# Editing a minibinder against general stress protein CsbD

The target is general stress protein CsbD.

Target sequence: MSAGSARLTFTQKALRERWDDVKQQWSDQVSRDFEKNHLLPLDHQTSAAIRAMDKIAEVLHKIRQDCS

Starting minibinder, the first reference: STIFAKAVAVKAEAKSAKSKSGGPLASRLEPLIDVADEFIDYINDVIEDDIEEALEILNEIIDRVPDNFPNEDDKKAFRKQMEELLEEFKKLF

Predicted complex (target, then binder):
Amino acid sequence: MSAGSARLTFTQKALRERWDDVKQQWSDQVSRDFEKNHLLPLDHQTSAAIRAMDKIAEVLHKIRQDCS
Amino acid sequence: STIFAKAVAVKAEAKSAKSKSGGPLASRLEPLIDVADEFIDYINDVIEDDIEEALEILNEIIDRVPDNFPNEDDKKAFRKQMEELLEEFKKLF
């Protein structure tokens, strides 16, 4: 895991925790729409970005091994 | 839309909800807004640090590996493949 993907992973977990705190006070339809339309799409794309960052780091690591 | 655009939208909607809410909910939304702000900053740092570093490393490898490439066409093909990978990566941000 690269340093950048580790930072995104940590912040993704923090966002989930803060949202869980908010949901204790806010559980109407506006809250559910906010989660569905904004938070979940961000969470899903963050996971994809983390996987992509790790993949490109692996490719670069293999190139450095093969070329040095 | 990009991860950056999504993060900005989360922050904007959370701020809107905070401005319309009372004490306990506003107090819980504030840390959420702060984390979204930090997330936006990290996305920008990732773009500047990791993508630019990857391009720098690619260029250095192309410069240092000319003797290992059999010809200029193979060198160009390798560079194109790496640039395409990086462009796919950038579309997520």

All structures and binding outcomes here are computer predictions, with nothing measured in the lab.

## Trial 1: A17S

What does A17S, in the binder's first helix, do to predicted binding?

It makes a poorer predicted binder. Ala17 rests against the target's Trp26, and with serine the complex has no reliable pose. A polar hydroxyl may suit the tryptophan ring less well than a plain methyl group does.

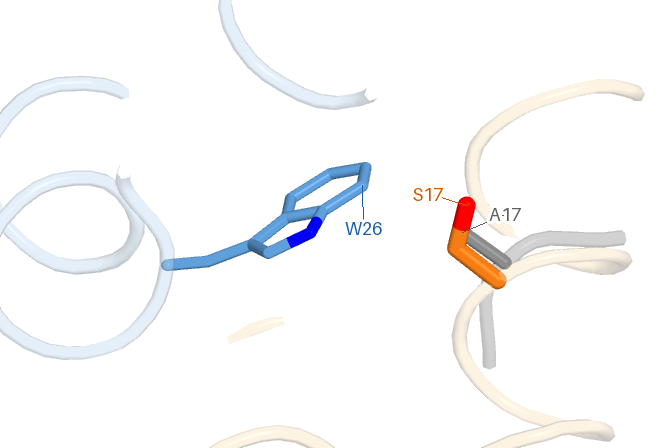
A17S beside the target's Trp26, with the old side chain in gray, the new one in orange and target residues in blue. In every panel, a dashed line is a polar contact in that particular model; the text follows the consensus of the predictions, so the two can differ.

## Trial 2: S1Y

How does S1Y, at the binder's N-terminus, compare with the reference?

This is a predicted loss. Ser1 only grazes the target's Gln45, yet the tyrosine variant cannot be placed with confidence. So light a contact does not explain the result.

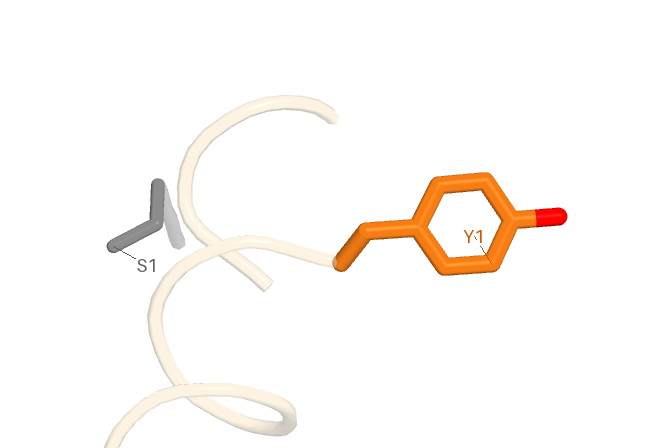
S1Y laid onto the reference pose, with no target residue close enough to draw.

## Trial 3: F39S

What follows from F39S in the binder's second helix?

Predicted binding is about level, and the reference stays. Phe39 packs against the target's Leu8, Thr11, Leu42 and Thr46, whereas serine just brushes Thr11. Elsewhere, binder Asp50 gains a hydrogen bond to the backbone of target Gly4, binder Leu85 meets target Lys55, and binder Phe93 leaves target Met53. The new contacts may offset the missing ring.

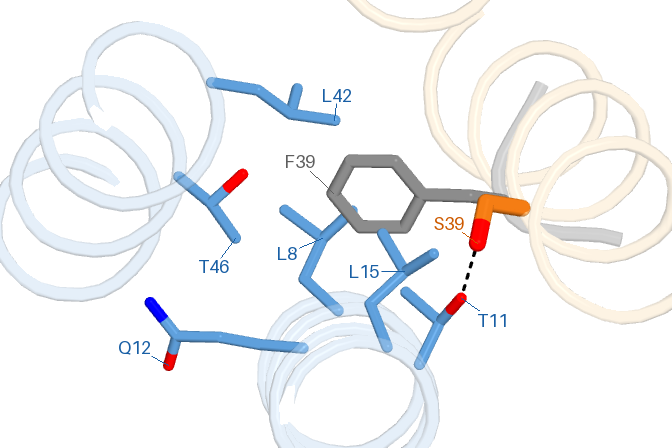
F39S among the target's Leu8, Thr11, Gln12, Leu15, Leu42 and Thr46.

## Trial 4: A14P

How does the design fare with A14P in its first helix?

It becomes a poorer predicted binder, with no trustworthy pose. Ala14 makes only glancing contact with the target's Phe34, so the cause may lie in the backbone. Proline lacks the amide hydrogen needed for helical hydrogen bonding and could distort this target-facing helix.

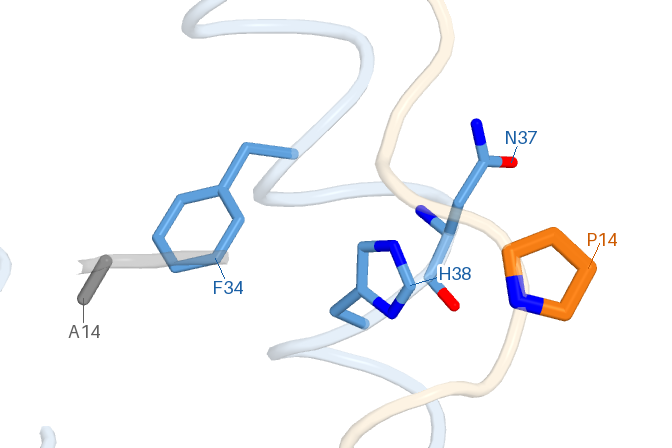
A14P laid onto the reference pose, near the target's Phe34, Asn37 and His38.

## Trial 5: I3G

What is the effect of I3G, near the start of the binder's first helix?

The edit brings a predicted loss. Ile3 lies against the target's Gln45 and Thr46, while the glycine variant finds no dependable pose. Glycine has no side chain to cover that surface and may also loosen the helix.

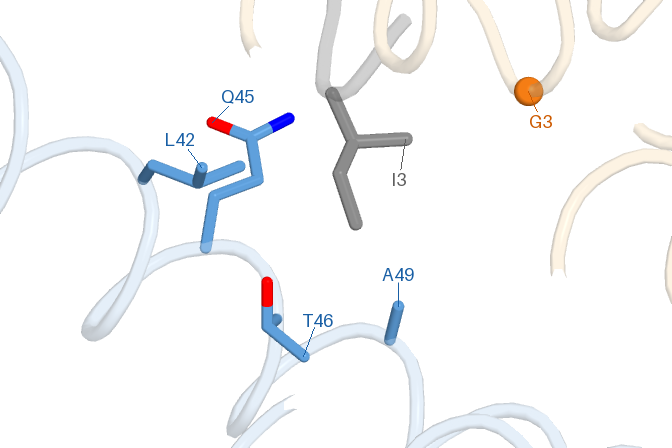
I3G laid onto the reference pose, with the target's Leu42, Gln45, Thr46 and Ala49.

## Trial 6: K91T

Where does K91T, late in the binder's third helix, leave predicted binding?

It is essentially unchanged, so the edit is not kept. Lys91 skims the target's Gln45, and threonine holds no lasting target contact. Binder Phe93 also loses target Met53. Neither contact appears to contribute much.

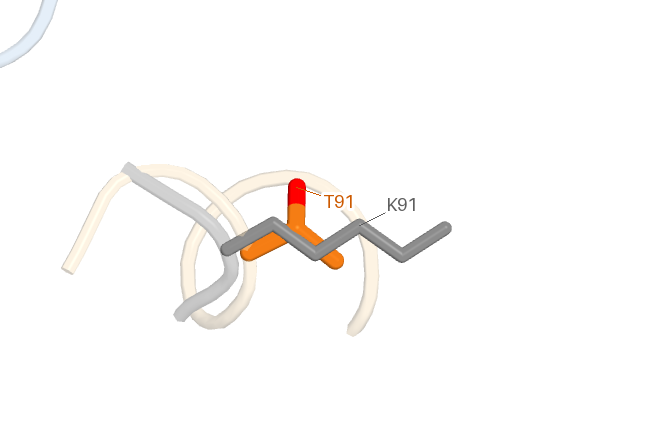
K91T, with no target residue near enough to show.

## Trial 7: L29W

How does L29W, in the binder's second helix, measure up?

The variant is a poorer predicted binder. Leu29 nestles against the target's Val22 and Trp26, but with tryptophan the pose is uncertain. Both side chains are hydrophobic, which suggests that the larger, rigid indole is the wrong shape for the space.

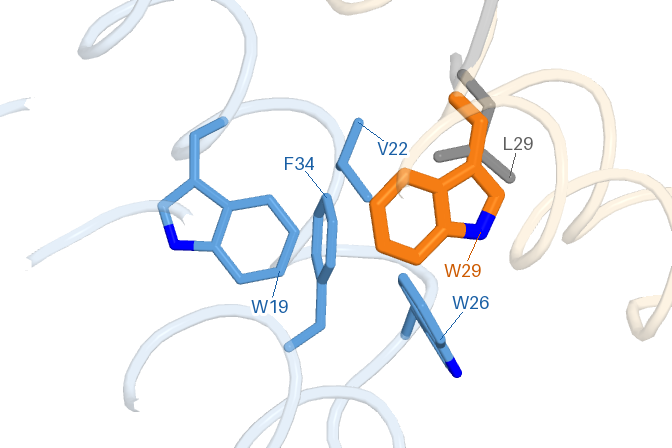
L29W laid onto the reference pose, beside the target's Trp19, Val22, Trp26 and Phe34.

## Trial 8: L25Q

What happens with L25Q, early in the binder's second helix?

A predicted loss results. Leu25 packs against the target's Gln25 and Trp26, and the glutamine variant has no secure placement. As with A17S, a polar group replaces a nonpolar one beside Trp26, so this ring seems to prefer hydrocarbon neighbors.

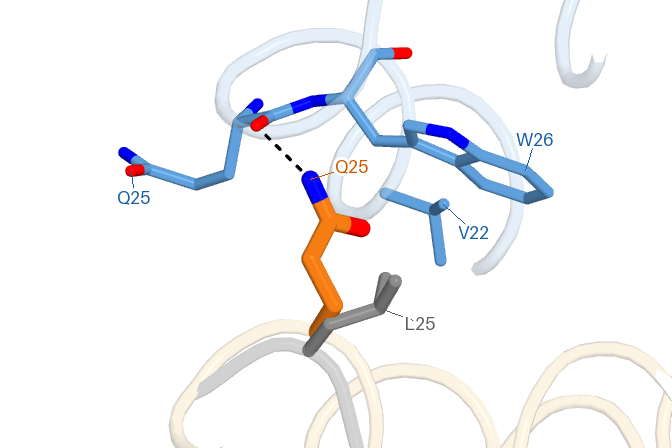
L25Q with the target's Val22, Gln25 and Trp26.

## Trial 9: I3S

How does the binder respond to I3S?

It is a poorer predicted binder than the reference. Ile3's packing on the target's Gln45 and Thr46 gives way to an unreliable pose. Serine is small and polar, and probably cannot supply the nonpolar bulk that isoleucine brings.

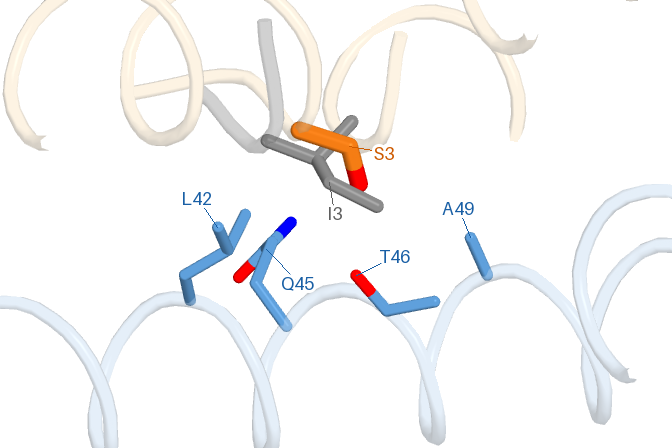
I3S near the target's Leu42, Gln45, Thr46 and Ala49.

## Trial 10: L32A

What comes of L32A in the binder's second helix?

The outcome is a predicted loss, with no convincing pose. Leu32 sits among the target's Leu15, Arg18, Trp19, Val22 and Phe34, a largely hydrophobic pocket. Alanine suits a helix well but is much shorter, and likely leaves that pocket unfilled.

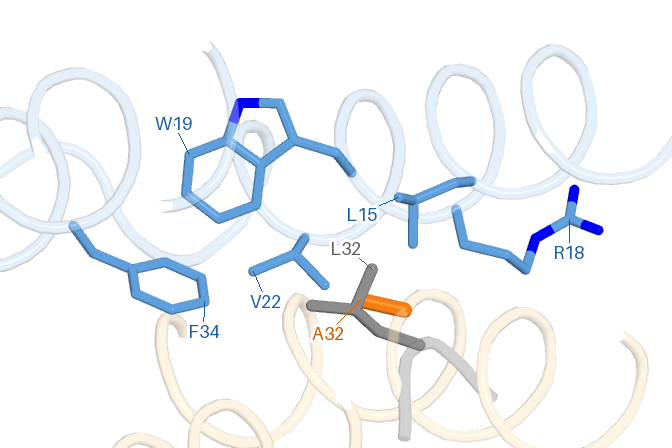
L32A laid onto the reference pose, amid the target's Leu15, Arg18, Trp19, Val22 and Phe34.

## Trial 11: I3N

How does I3N compare with the reference?

It gives a poorer predicted binder. The contact of Ile3 with the target's Gln45 and Thr46 is replaced by no well-defined pose. Asparagine is closer to isoleucine in size than glycine or serine, so the position appears to need hydrophobic character as well as bulk.

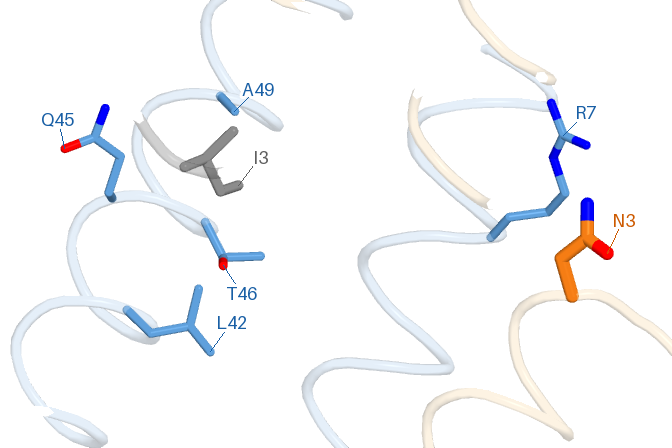
I3N laid onto the reference pose, with the target's Arg7, Leu42, Gln45, Thr46 and Ala49.

## Trial 12: V10I

What does V10I do in the binder's first helix?

Predicted binding holds roughly steady, and the reference stands. Isoleucine keeps valine's contacts with the target's His38, Leu39 and Leu42, though binder Ala7 loses target Leu42 and binder Leu32 loses target Leu15. The site seems to accept either branched hydrophobic side chain without rewarding the extra carbon.

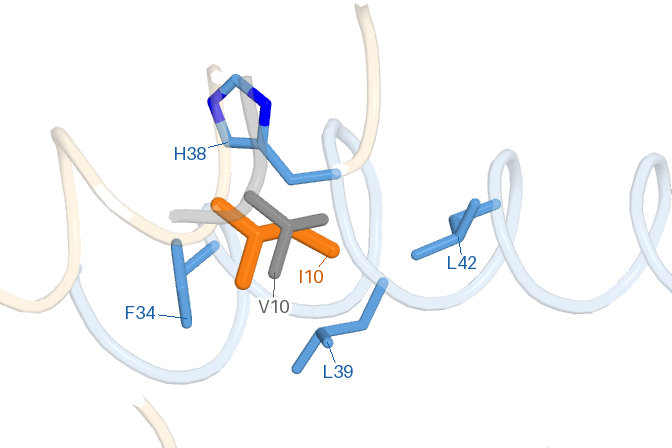
V10I against the target's Phe34, His38, Leu39 and Leu42.

## Trial 13: L86I

What is the result of L86I in the binder's third helix?

There is no real predicted change, and the edit is dropped. Leucine and isoleucine each touch the target's Ile56 only lightly. Exchanging these nonpolar isomers presumably alters little that the target encounters.

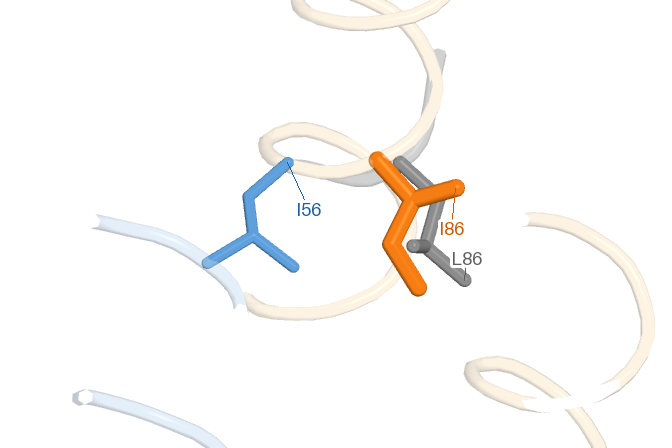
L86I next to the target's Ile56.

## Trial 14: V35Y

How does V35Y, in the binder's second helix, turn out?

It registers as a predicted loss. Val35 fits against the target's Ala14 and Leu15, whereas the tyrosine variant lacks a confident placement. A long aromatic side chain may crowd the target helix where compact valine lets the two chains sit close.

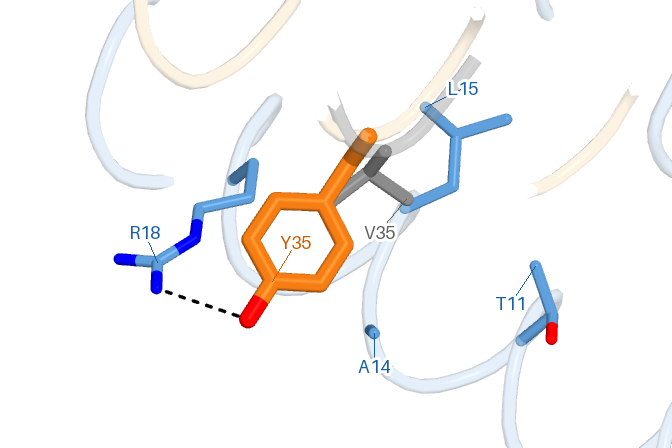
V35Y with the target's Thr11, Ala14, Leu15 and Arg18.

## Trial 15: F39A

What does F39A mean for predicted binding?

The design is a poorer predicted binder. Phe39's packing on the target's Leu8, Thr11, Leu42 and Thr46 gives way to an uncertain pose. Losing the ring cannot be the whole reason, because F39S also removes it and stays level. The contacts do not reveal why alanine and serine differ.

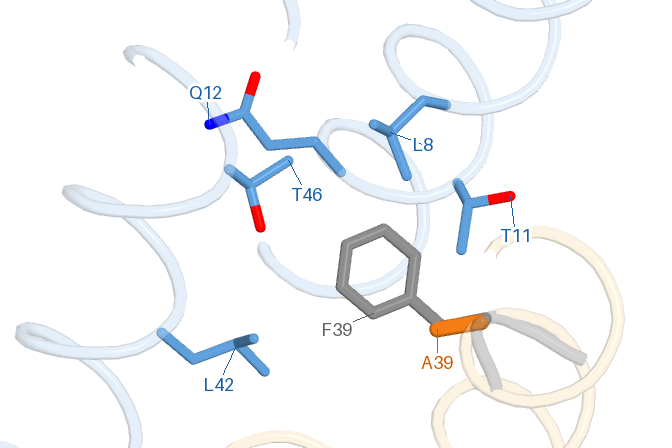
F39A among the target's Leu8, Thr11, Gln12, Leu42 and Thr46.

## Trial 16: A54S

How does the design fare with A54S in its second helix?

It is a better predicted binder and becomes the reference. Ala54 brushes the target's Leu60, and serine lightly touches both Leu60 and Ile56. Meanwhile, binder Val46 and Phe93 lose target Met53, and binder Ile57 loses target Arg64. A subtle shift in seating is possible, but these contacts do not account for the gain.

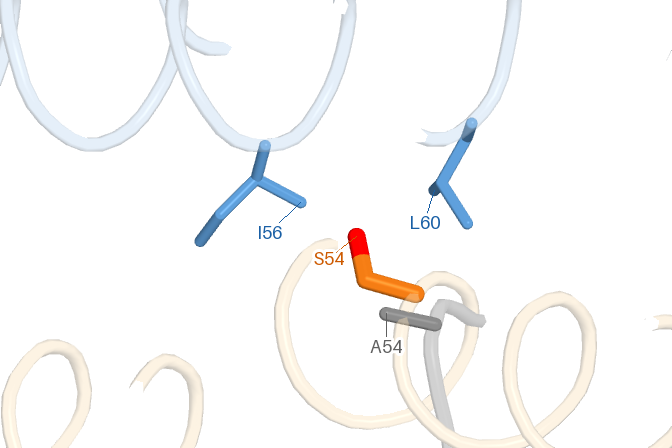
A54S beside the target's Ile56 and Leu60.

## Trial 17: D50T

What happens when D50T is added to the reference carrying Ser54?

Predicted binding stays much the same, so Asp50 is retained. Its hydrogen bond to the backbone of target Gly4 gives way to a faint contact between threonine and target Met53, and binder Arg28 gains packing on target Asp21. The hydrogen bond seems dispensable, or else is compensated.

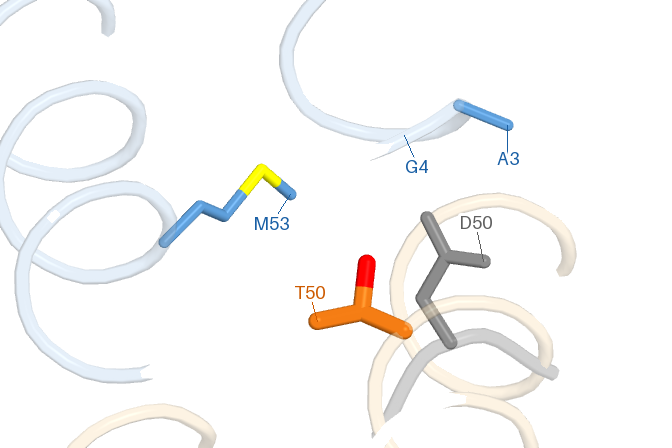
D50T near the target's Ala3, Gly4 and Met53.

## Trial 18: R64Y

What is the effect of R64Y, late in the binder's second helix?

The edit is a predicted loss and is discarded. Binder Arg64 grazes the target's Cys67, while tyrosine makes no persistent target contact. The backbone hydrogen bond from binder Ser1 to target Gln45 also disappears. Removing a positive charge could matter, but the local contacts offer no clear cause.

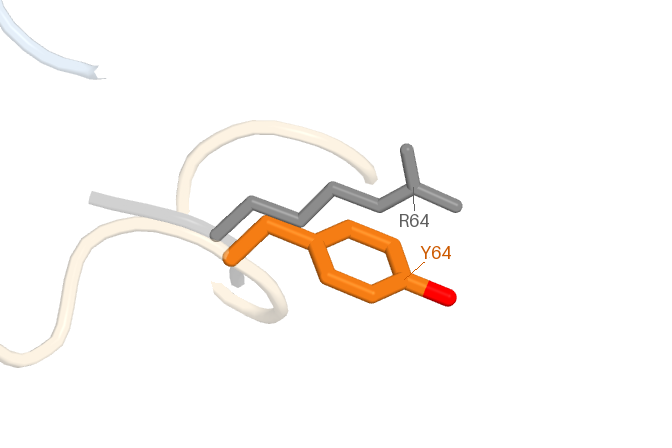
R64Y, with no target residue within drawing range.

## Trial 19: F78H

How does F78H, in the binder's third helix, compare with the reference?

It yields a large predicted gain and is carried forward. Histidine packs against the target's Ile63, just as phenylalanine does. The new contacts lie elsewhere: binder Asp50 packs on target Met1, binder Glu53 hydrogen-bonds to the Met1 backbone, and binder Ile61 packs on target Cys67. The smaller, more polar ring may let the helices settle differently, though the contact at position 78 does not itself explain the gain.

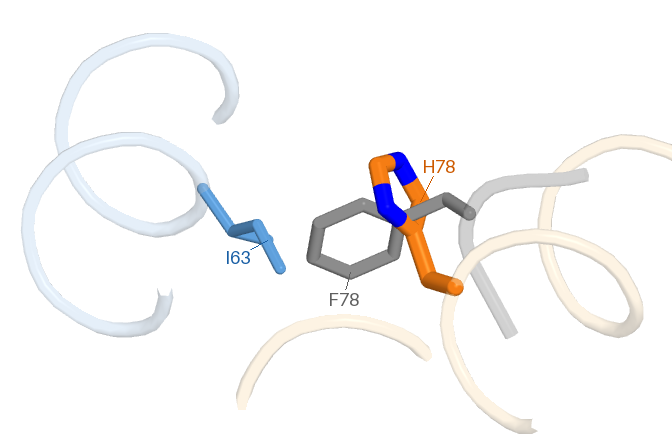
F78H beside the target's Ile63, with the old binder laid onto the new pose.

## The resulting design

The best design combines A54S and F78H. It is a far better predicted binder than the start, with a confidently modelled interface.

Final sequence: STIFAKAVAVKAEAKSAKSKSGGPLASRLEPLIDVADEFIDYINDVIEDDIEESLEILNEIIDRVPDNFPNEDDKKAHRKQMEELLEEFKKLF

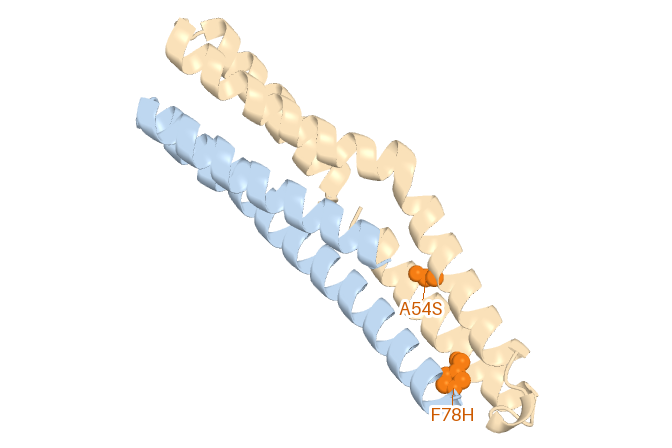
The whole final complex, with the target in pale blue, the binder in pale orange and the side chains changed from the start as orange spheres.

## What this target wants from a binder

The predictions favor well-fitted nonpolar side chains along the binder's first two helices. Binder Ala17, Leu25 and Leu29 cover the target's Trp26, and Leu32 fills the pocket by target Trp19, Val22 and Phe34. Binder Ile3 supplies hydrophobic bulk against target Gln45, while compact Val35 suits target Ala14 and Leu15. Position 10 takes valine or isoleucine. Phenylalanine is a sound choice at 39, although serine is tolerated.

Toward the target's C-terminus, the predictions favor serine at binder position 54, near target Ile56 and Leu60, and histidine at 78, against target Ile63. The reasons remain uncertain, and His78 is tested only alongside Ser54. Binder positions 50, 86 and 91 accept the substitutions tried without predicted benefit.

The predictions argue against polar replacements at binder positions 3, 17 and 25, glycine at 3, alanine at 32 or 39, and proline at 14. They also disfavor tryptophan at 29 and tyrosine at 1, 35 or 64.